# Mutating a minibinder against a bacterial thioesterase domain-containing protein

The target is a bacterial thioesterase domain-containing protein.

Target sequence: MDTVSAAGLDDEGTALFHRTMPFTERLGIEVLRHSRELVVARLAHDASLCTLGGALHGGVLMSLADSAAAVCAFLNLPEGAQGTTTIESKTNFLRPVRGGHATASARPLHAGGRVIVVETEVRDDEGHLVAKVSQSQAVLRA

Starting minibinder: SNPTPEELKKMSLKELQEVAKQLAQRYIDDEGTRAEGLRLADEIDSMDLLRFAILLIIRRKAEGDPVGGMLYILIQTFAAQAAARRAQ

Predicted complex (target, then binder):
Amino acid sequence: MDTVSAAGLDDEGTALFHRTMPFTERLGIEVLRHSRELVVARLAHDASLCTLGGALHGGVLMSLADSAAAVCAFLNLPEGAQGTTTIESKTNFLRPVRGGHATASARPLHAGGRVIVVETEVRDDEGHLVAKVSQSQAVLRA
Amino acid sequence: SNPTPEELKKMSLKELQEVAKQLAQRYIDDEGTRAEGLRLADEIDSMDLLRFAILLIIRRKAEGDPVGGMLYILIQTFAAQAAARRAQ
């Protein structure tokens, strides 16, 4: 019950990902929730996304987390902002994903006028922390 | 004054572009950014993407969120996608 895999898909959130970031559609990313406080997105384990030994590729987990953080920042744009650009993203890989889904939960750690910092936790279907990502984004202005 | 989802389904591409421009006039504060948004809105060639952007912005504004930056990014993104398709 406490797993991040929610019962239903967030169609608007999934459209926001796929339409603004077509790469997320190629990865099969689905959105479970989108709000200013929390963005939840997941992808399924698939042989085409794996590294040696059958775990999901680390770059796939990074792409999932990056995309969730990008939308989290988009939803937290301050007045006068025209966008964001990623300055830094750091991933600690803690556990492999060998089946089921990887689910990212992105939250704003700081949402200021010039910098937005998003923290994202990636978990497997059993709730184990698979990766932790911190991403800093500069707020772009005219 | 905002169109309903049902009204948006009935609009032509040109009409949807005009709604996006009305939102840009209303919500994008910086004059230069607004002018660019107005120009780029005419370059979006997908009714589905325009309907999506319009409804998202209306919903976020109704919830009290600042929407000018979101609107500009959506217009810029979808115009860039249209331009990339034309270059292929």

All structures and binding effects described here are computed, and only experiments could confirm them.

## Step 1: Methionine in place of Ile73

Methionine in place of Ile73, in the binder's fifth helix, is predicted to be beneficial. Isoleucine rests against the target's Phe74, Gln82 and Gly83, whereas methionine keeps only Phe74 and Gly83. The contacts alone do not explain the gain, though a flexible, unbranched side chain may fit more comfortably. This variant becomes the current lead.

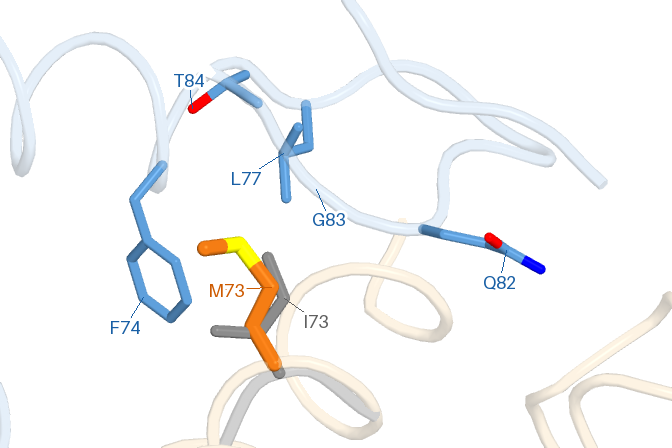
Methionine (orange) in place of Ile73 (gray), with target residues including Phe74, Gln82 and Gly83 in blue. Dashes in these pictures mark polar contacts in a single prediction; the description keeps to bonds found in a majority of the models.

## Step 2: Glutamine in place of Gly69

With glutamine in place of Gly69, also in helix 5, the design is predicted to bind far more weakly than the current lead. Glycine's backbone hydrogen-bonds to that of target Ala81, while the variant cannot be placed reliably on the target. Such a close approach probably leaves little room for a side chain, and glycine stays.

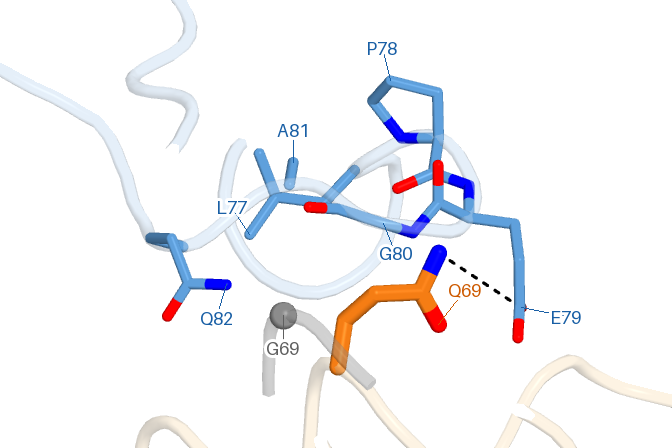
Glutamine in place of Gly69, beside target residues Leu77 through Gln82.

## Step 3: Phenylalanine in place of Tyr72

Phenylalanine in place of Tyr72 is predicted to be neutral. From helix 5, either ring leans on target Gln82, suggesting that the tyrosine hydroxyl adds little. The current lead is unchanged.

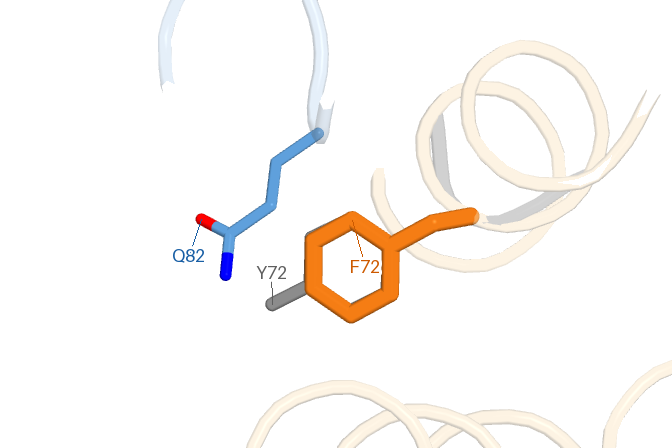
Phenylalanine in place of Tyr72, next to target Gln82.

## Step 4: Lysine in place of Arg59

In helix 4, lysine in place of Arg59 leaves predicted binding about the same. Lysine preserves the salt bridge to target Glu12 but lacks arginine's additional packing against it, so the positive charge may be the more useful feature. Arginine is retained.

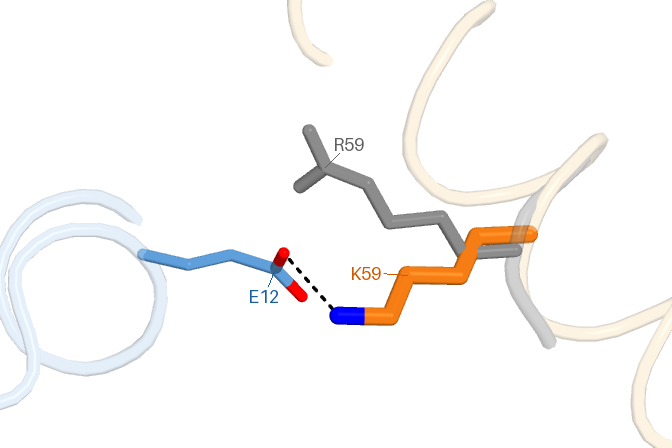
Lysine in place of Arg59, with target Glu12.

## Step 5: Aspartate in place of Thr33

The predicted effect of aspartate in place of Thr33, in helix 3, is strongly negative. Threonine touches target Gln82 and hydrogen-bonds to it, but aspartate yields no trustworthy model of the complex. Shielding a carboxylate from water is costly, which may be the problem here. The mutation is dropped.

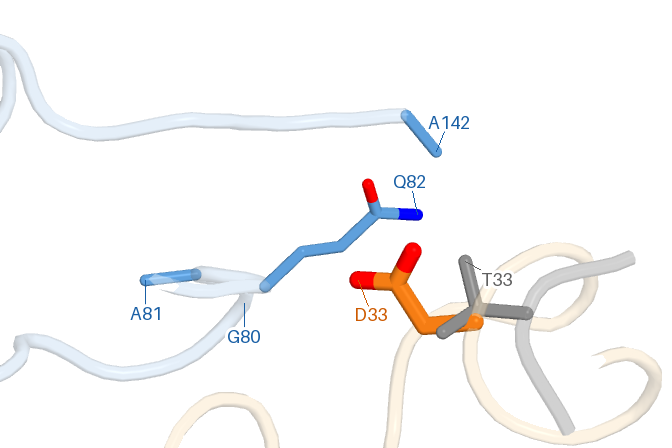
Aspartate in place of Thr33, overlaid on the current lead's pose near target Gly80, Ala81, Gln82 and Ala142.

## Step 6: Alanine in place of Gly69

Alanine in place of Gly69 is predicted to be highly deleterious. As with glutamine, the backbone pairing with target Ala81 gives way to an uncertain binding arrangement. Even a methyl group seems too large for this spot, so the current lead keeps glycine.

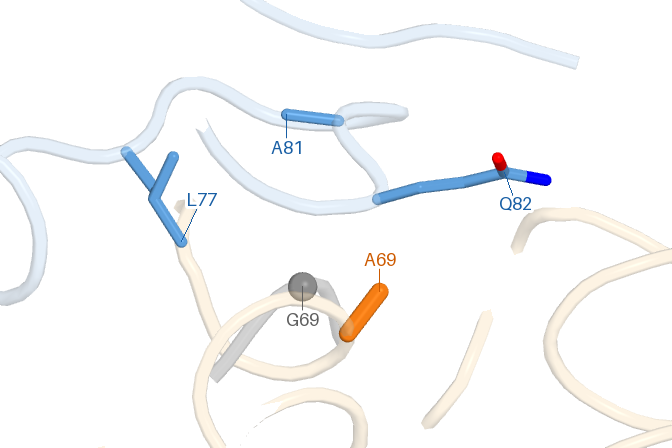
Alanine in place of Gly69, superimposed on the current lead's pose beside target Leu77, Ala81 and Gln82.

## Step 7: Tyrosine in place of Leu56

With tyrosine in place of Leu56, in helix 4, the design is predicted to bind more tightly. Leucine reaches only target Phe74. Tyrosine also lies against Glu12, Leu16 and His34 of the target and hydrogen-bonds to that histidine, so its ring and hydroxyl plausibly suit this partly greasy, partly polar surface.

Elsewhere, binder Arg60 gains a salt bridge to target Glu12, while the backbone bond from binder Gly69 to target Ala81 is absent from this model. The mutation joins Met73 in the current lead.

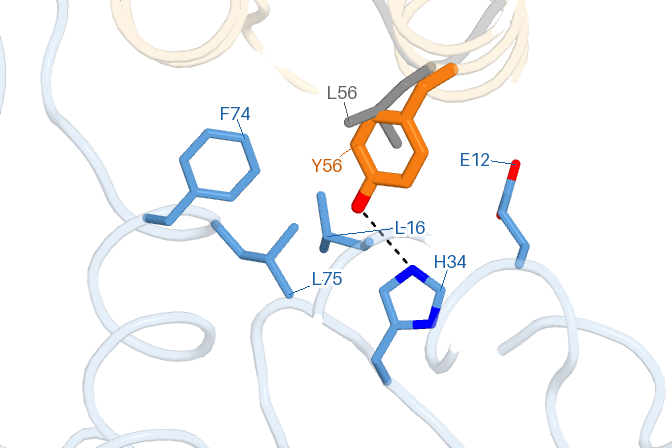
Tyrosine in place of Leu56, among target Glu12, Leu16, His34, Phe74 and Leu75.

## Step 8: Tyrosine in place of Asp65

Tyrosine in place of Asp65, in the loop before helix 5, has a positive predicted effect. Aspartate only grazes target Arg36, despite their opposite charges. Tyrosine hydrogen-bonds to that arginine's backbone and settles against both it and target Leu75. The longer reach and broader surface probably account for the gain, and Tyr65 is carried forward.

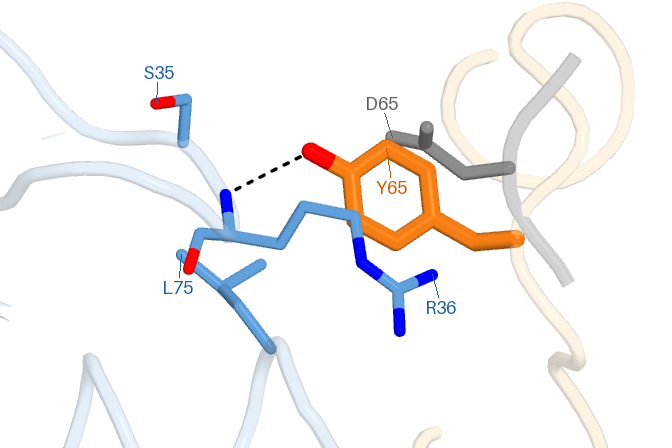
Tyrosine in place of Asp65, with target Ser35, Arg36 and Leu75.

## Step 9: Tryptophan in place of Phe52

Tryptophan in place of Phe52, in helix 4, is predicted to make little difference. Both side chains cover the target's Ala15, Leu16 and Arg19. The larger ring apparently fits without finding any new partner, and phenylalanine remains.

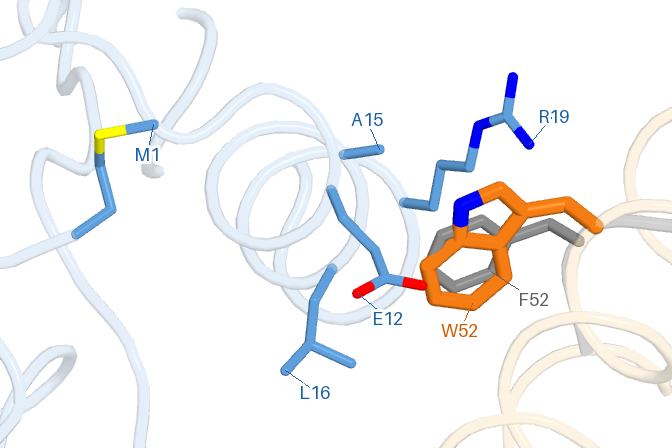
Tryptophan in place of Phe52, facing target residues including Ala15, Leu16 and Arg19.

## Step 10: Methionine in place of Asp29

The predicted effect of methionine in place of Asp29 is neutral. This loop aspartate sits near the target's similarly charged Glu79, which methionine merely brushes. Removing the repulsion might be expected to help, but it is perhaps weak to begin with. The mutation is not kept.

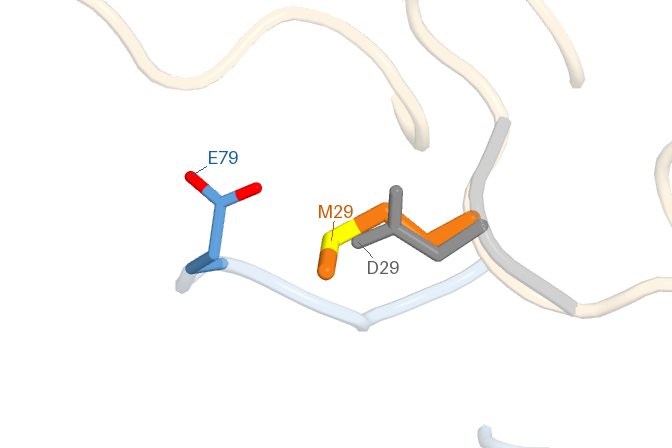
Methionine in place of Asp29, near target Glu79.

## Step 11: Arginine in place of Phe52

Arginine in place of Phe52 is predicted to weaken binding greatly. Phenylalanine lies across target Ala15, Leu16 and Arg19, whereas the variant has no dependable bound structure. A positive charge is probably unwelcome on a largely nonpolar patch next to another arginine. Phe52 stays in the current lead.

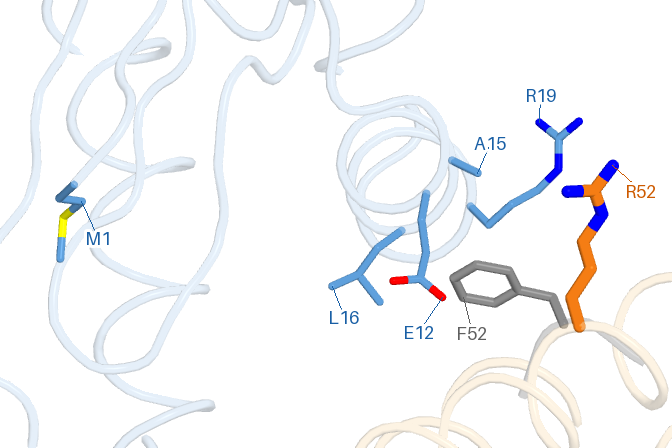
Arginine in place of Phe52, with target residues including Ala15, Leu16 and Arg19.

## Step 12: Histidine in place of Tyr72

With histidine in place of Tyr72, the design is predicted to bind about as well as the current lead. Packing against target Gln82 is exchanged for a hydrogen bond to its backbone. These interactions may be of similar worth, and the mutation is set aside.

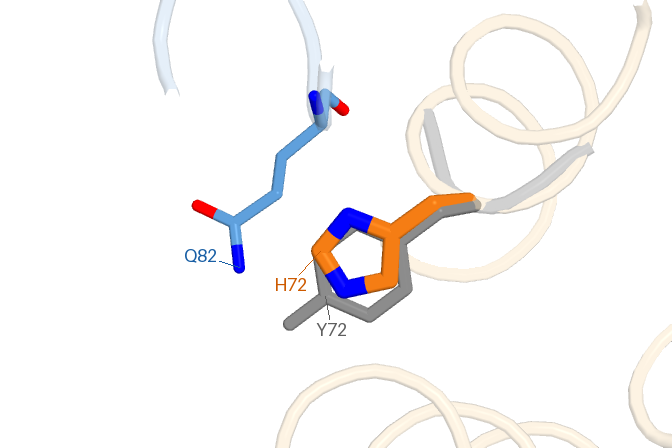
Histidine in place of Tyr72, beside target Gln82.

## Step 13: Leucine in place of Tyr72

Leucine in place of Tyr72 is also predicted to be neutral. Like tyrosine, it rests on target Gln82. Taken with phenylalanine and histidine, this suggests that the position needs neither a hydroxyl nor a ring. Tyrosine is retained.

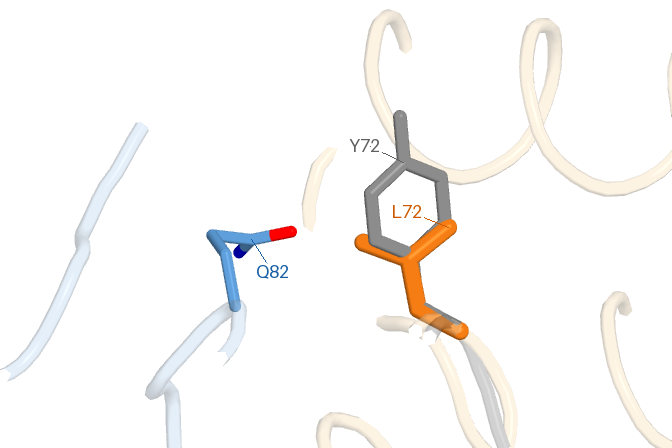
Leucine in place of Tyr72, with target Gln82.

## Step 14: Tryptophan in place of Tyr65

Tryptophan in place of Tyr65 is predicted to be deleterious. It still touches target Arg36 and Leu75 and adds Ser35, but loses the hydrogen bond to the Arg36 backbone. Binder Pro66 trades target Glu79 for Arg36, while binder Asp30 and Tyr56 lose contact with target Ala142 and Phe74, respectively. The missing bond and these wider shifts may both contribute. Tyr65 stays.

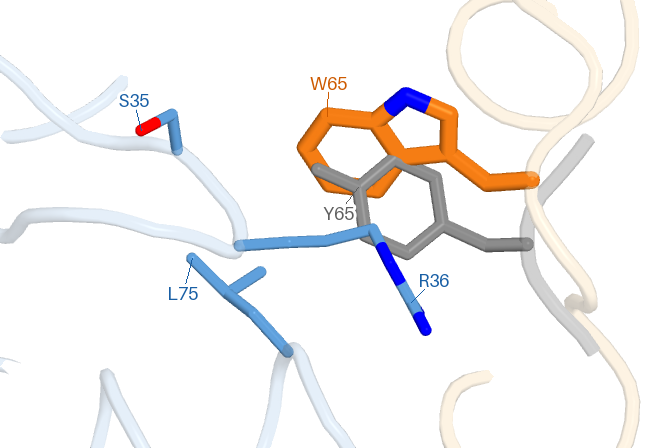
Tryptophan in place of Tyr65, against target Ser35, Arg36 and Leu75.

## Step 15: Tryptophan in place of Met70

In helix 5, tryptophan in place of Met70 has a negative predicted effect. It keeps methionine's contacts with target Phe74 and Leu75, reaches target Met1 and hydrogen-bonds to the Phe74 backbone. Binder Arg60 and Tyr65 also pick up Met1, and binder Met73 meets target Gln82.

However, binder Tyr56 parts from target Phe74, and Tyr65 loses both its bond to target Arg36 and its packing with Leu75. The bulky ring seems to disturb better interactions than it creates, and methionine is kept.

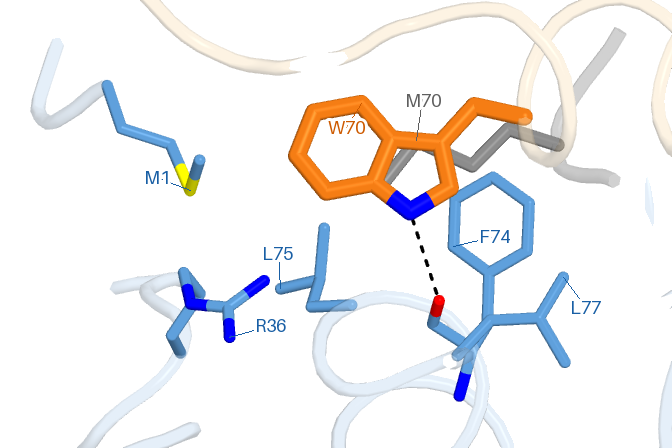
Tryptophan in place of Met70, among target Met1, Arg36, Phe74, Leu75 and Leu77.

## Step 16: Arginine in place of Lys9

Arginine in place of Lys9 brings no appreciable change in predicted binding. Neither side chain engages the target consistently from this position in helix 1, and the charge is conserved. The current lead keeps lysine.

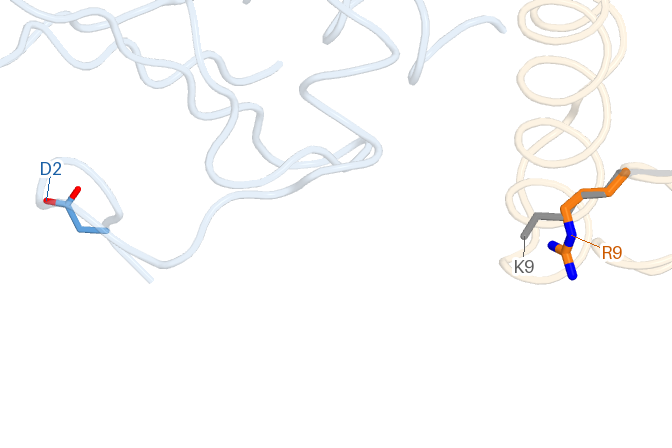
Arginine in place of Lys9, shown with target Asp2.

## Step 17: Histidine in place of Pro66

Histidine in place of Pro66 is predicted to be neutral. Either residue in this binder loop sits against target Pro78 and Glu79, so proline's rigidity appears dispensable. The mutation is not carried forward.

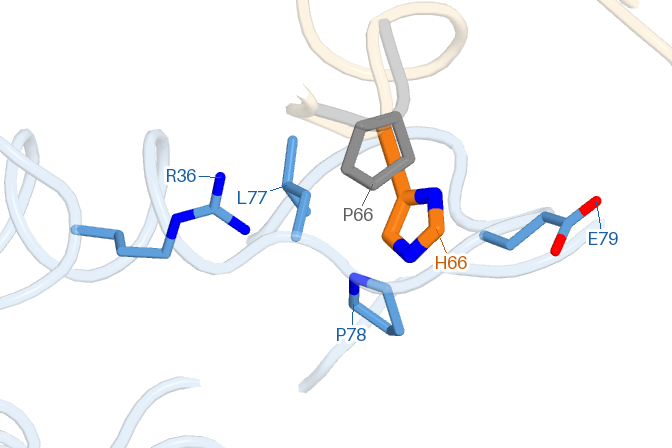
Histidine in place of Pro66, near target Arg36, Leu77, Pro78 and Glu79.

## The final design

The best design of the series has methionine in place of Ile73, tyrosine in place of Leu56 and tyrosine in place of Asp65. It is predicted to bind far more tightly than the starting minibinder. Its interface is modelled with confidence and includes the backbone hydrogen bond between binder Gly69 and target Ala81.

Final sequence: SNPTPEELKKMSLKELQEVAKQLAQRYIDDEGTRAEGLRLADEIDSMDLLRFAILYIIRRKAEGYPVGGMLYMLIQTFAAQAAARRAQ

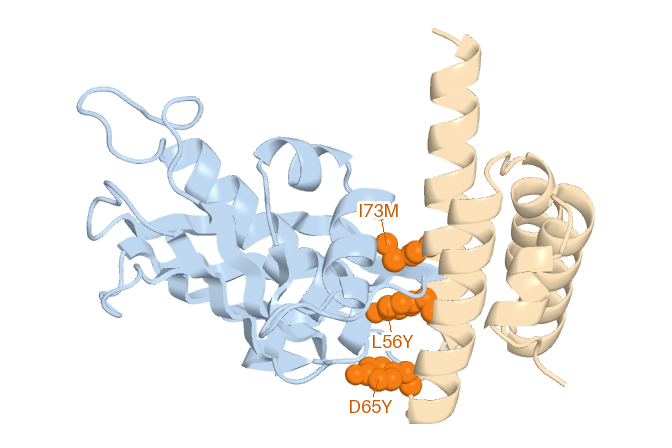
The final complex, with the target in pale blue, the binder in pale orange and the mutated side chains as orange spheres.

## What this target wants from a binder

The predictions favor nonpolar side chains around target Phe74, supplied by binder Tyr56, Met70, Met73 and Leu74, with methionine preferred to isoleucine at 73. At binder positions 56 and 65 they favor tyrosine, which combines packing with a hydrogen bond, to target His34 and the Arg36 backbone respectively.

Binder position 52 suits an aromatic ring over target Ala15, Leu16 and Arg19, while binder Leu49, Thr77, Phe78 and Gln81 extend the interface around target Arg19 and Thr20. Binder Arg59 and Arg60 pair with target Glu12, and lysine serves about as well at 59. Binder positions 9, 29, 66 and 72 tolerate the mutations tried.

The largest predicted losses come from adding a side chain at binder Gly69, or from placing aspartate at 33 or arginine at 52. Tryptophan at 65 or 70 is also disfavored, probably because its bulk unsettles neighboring contacts.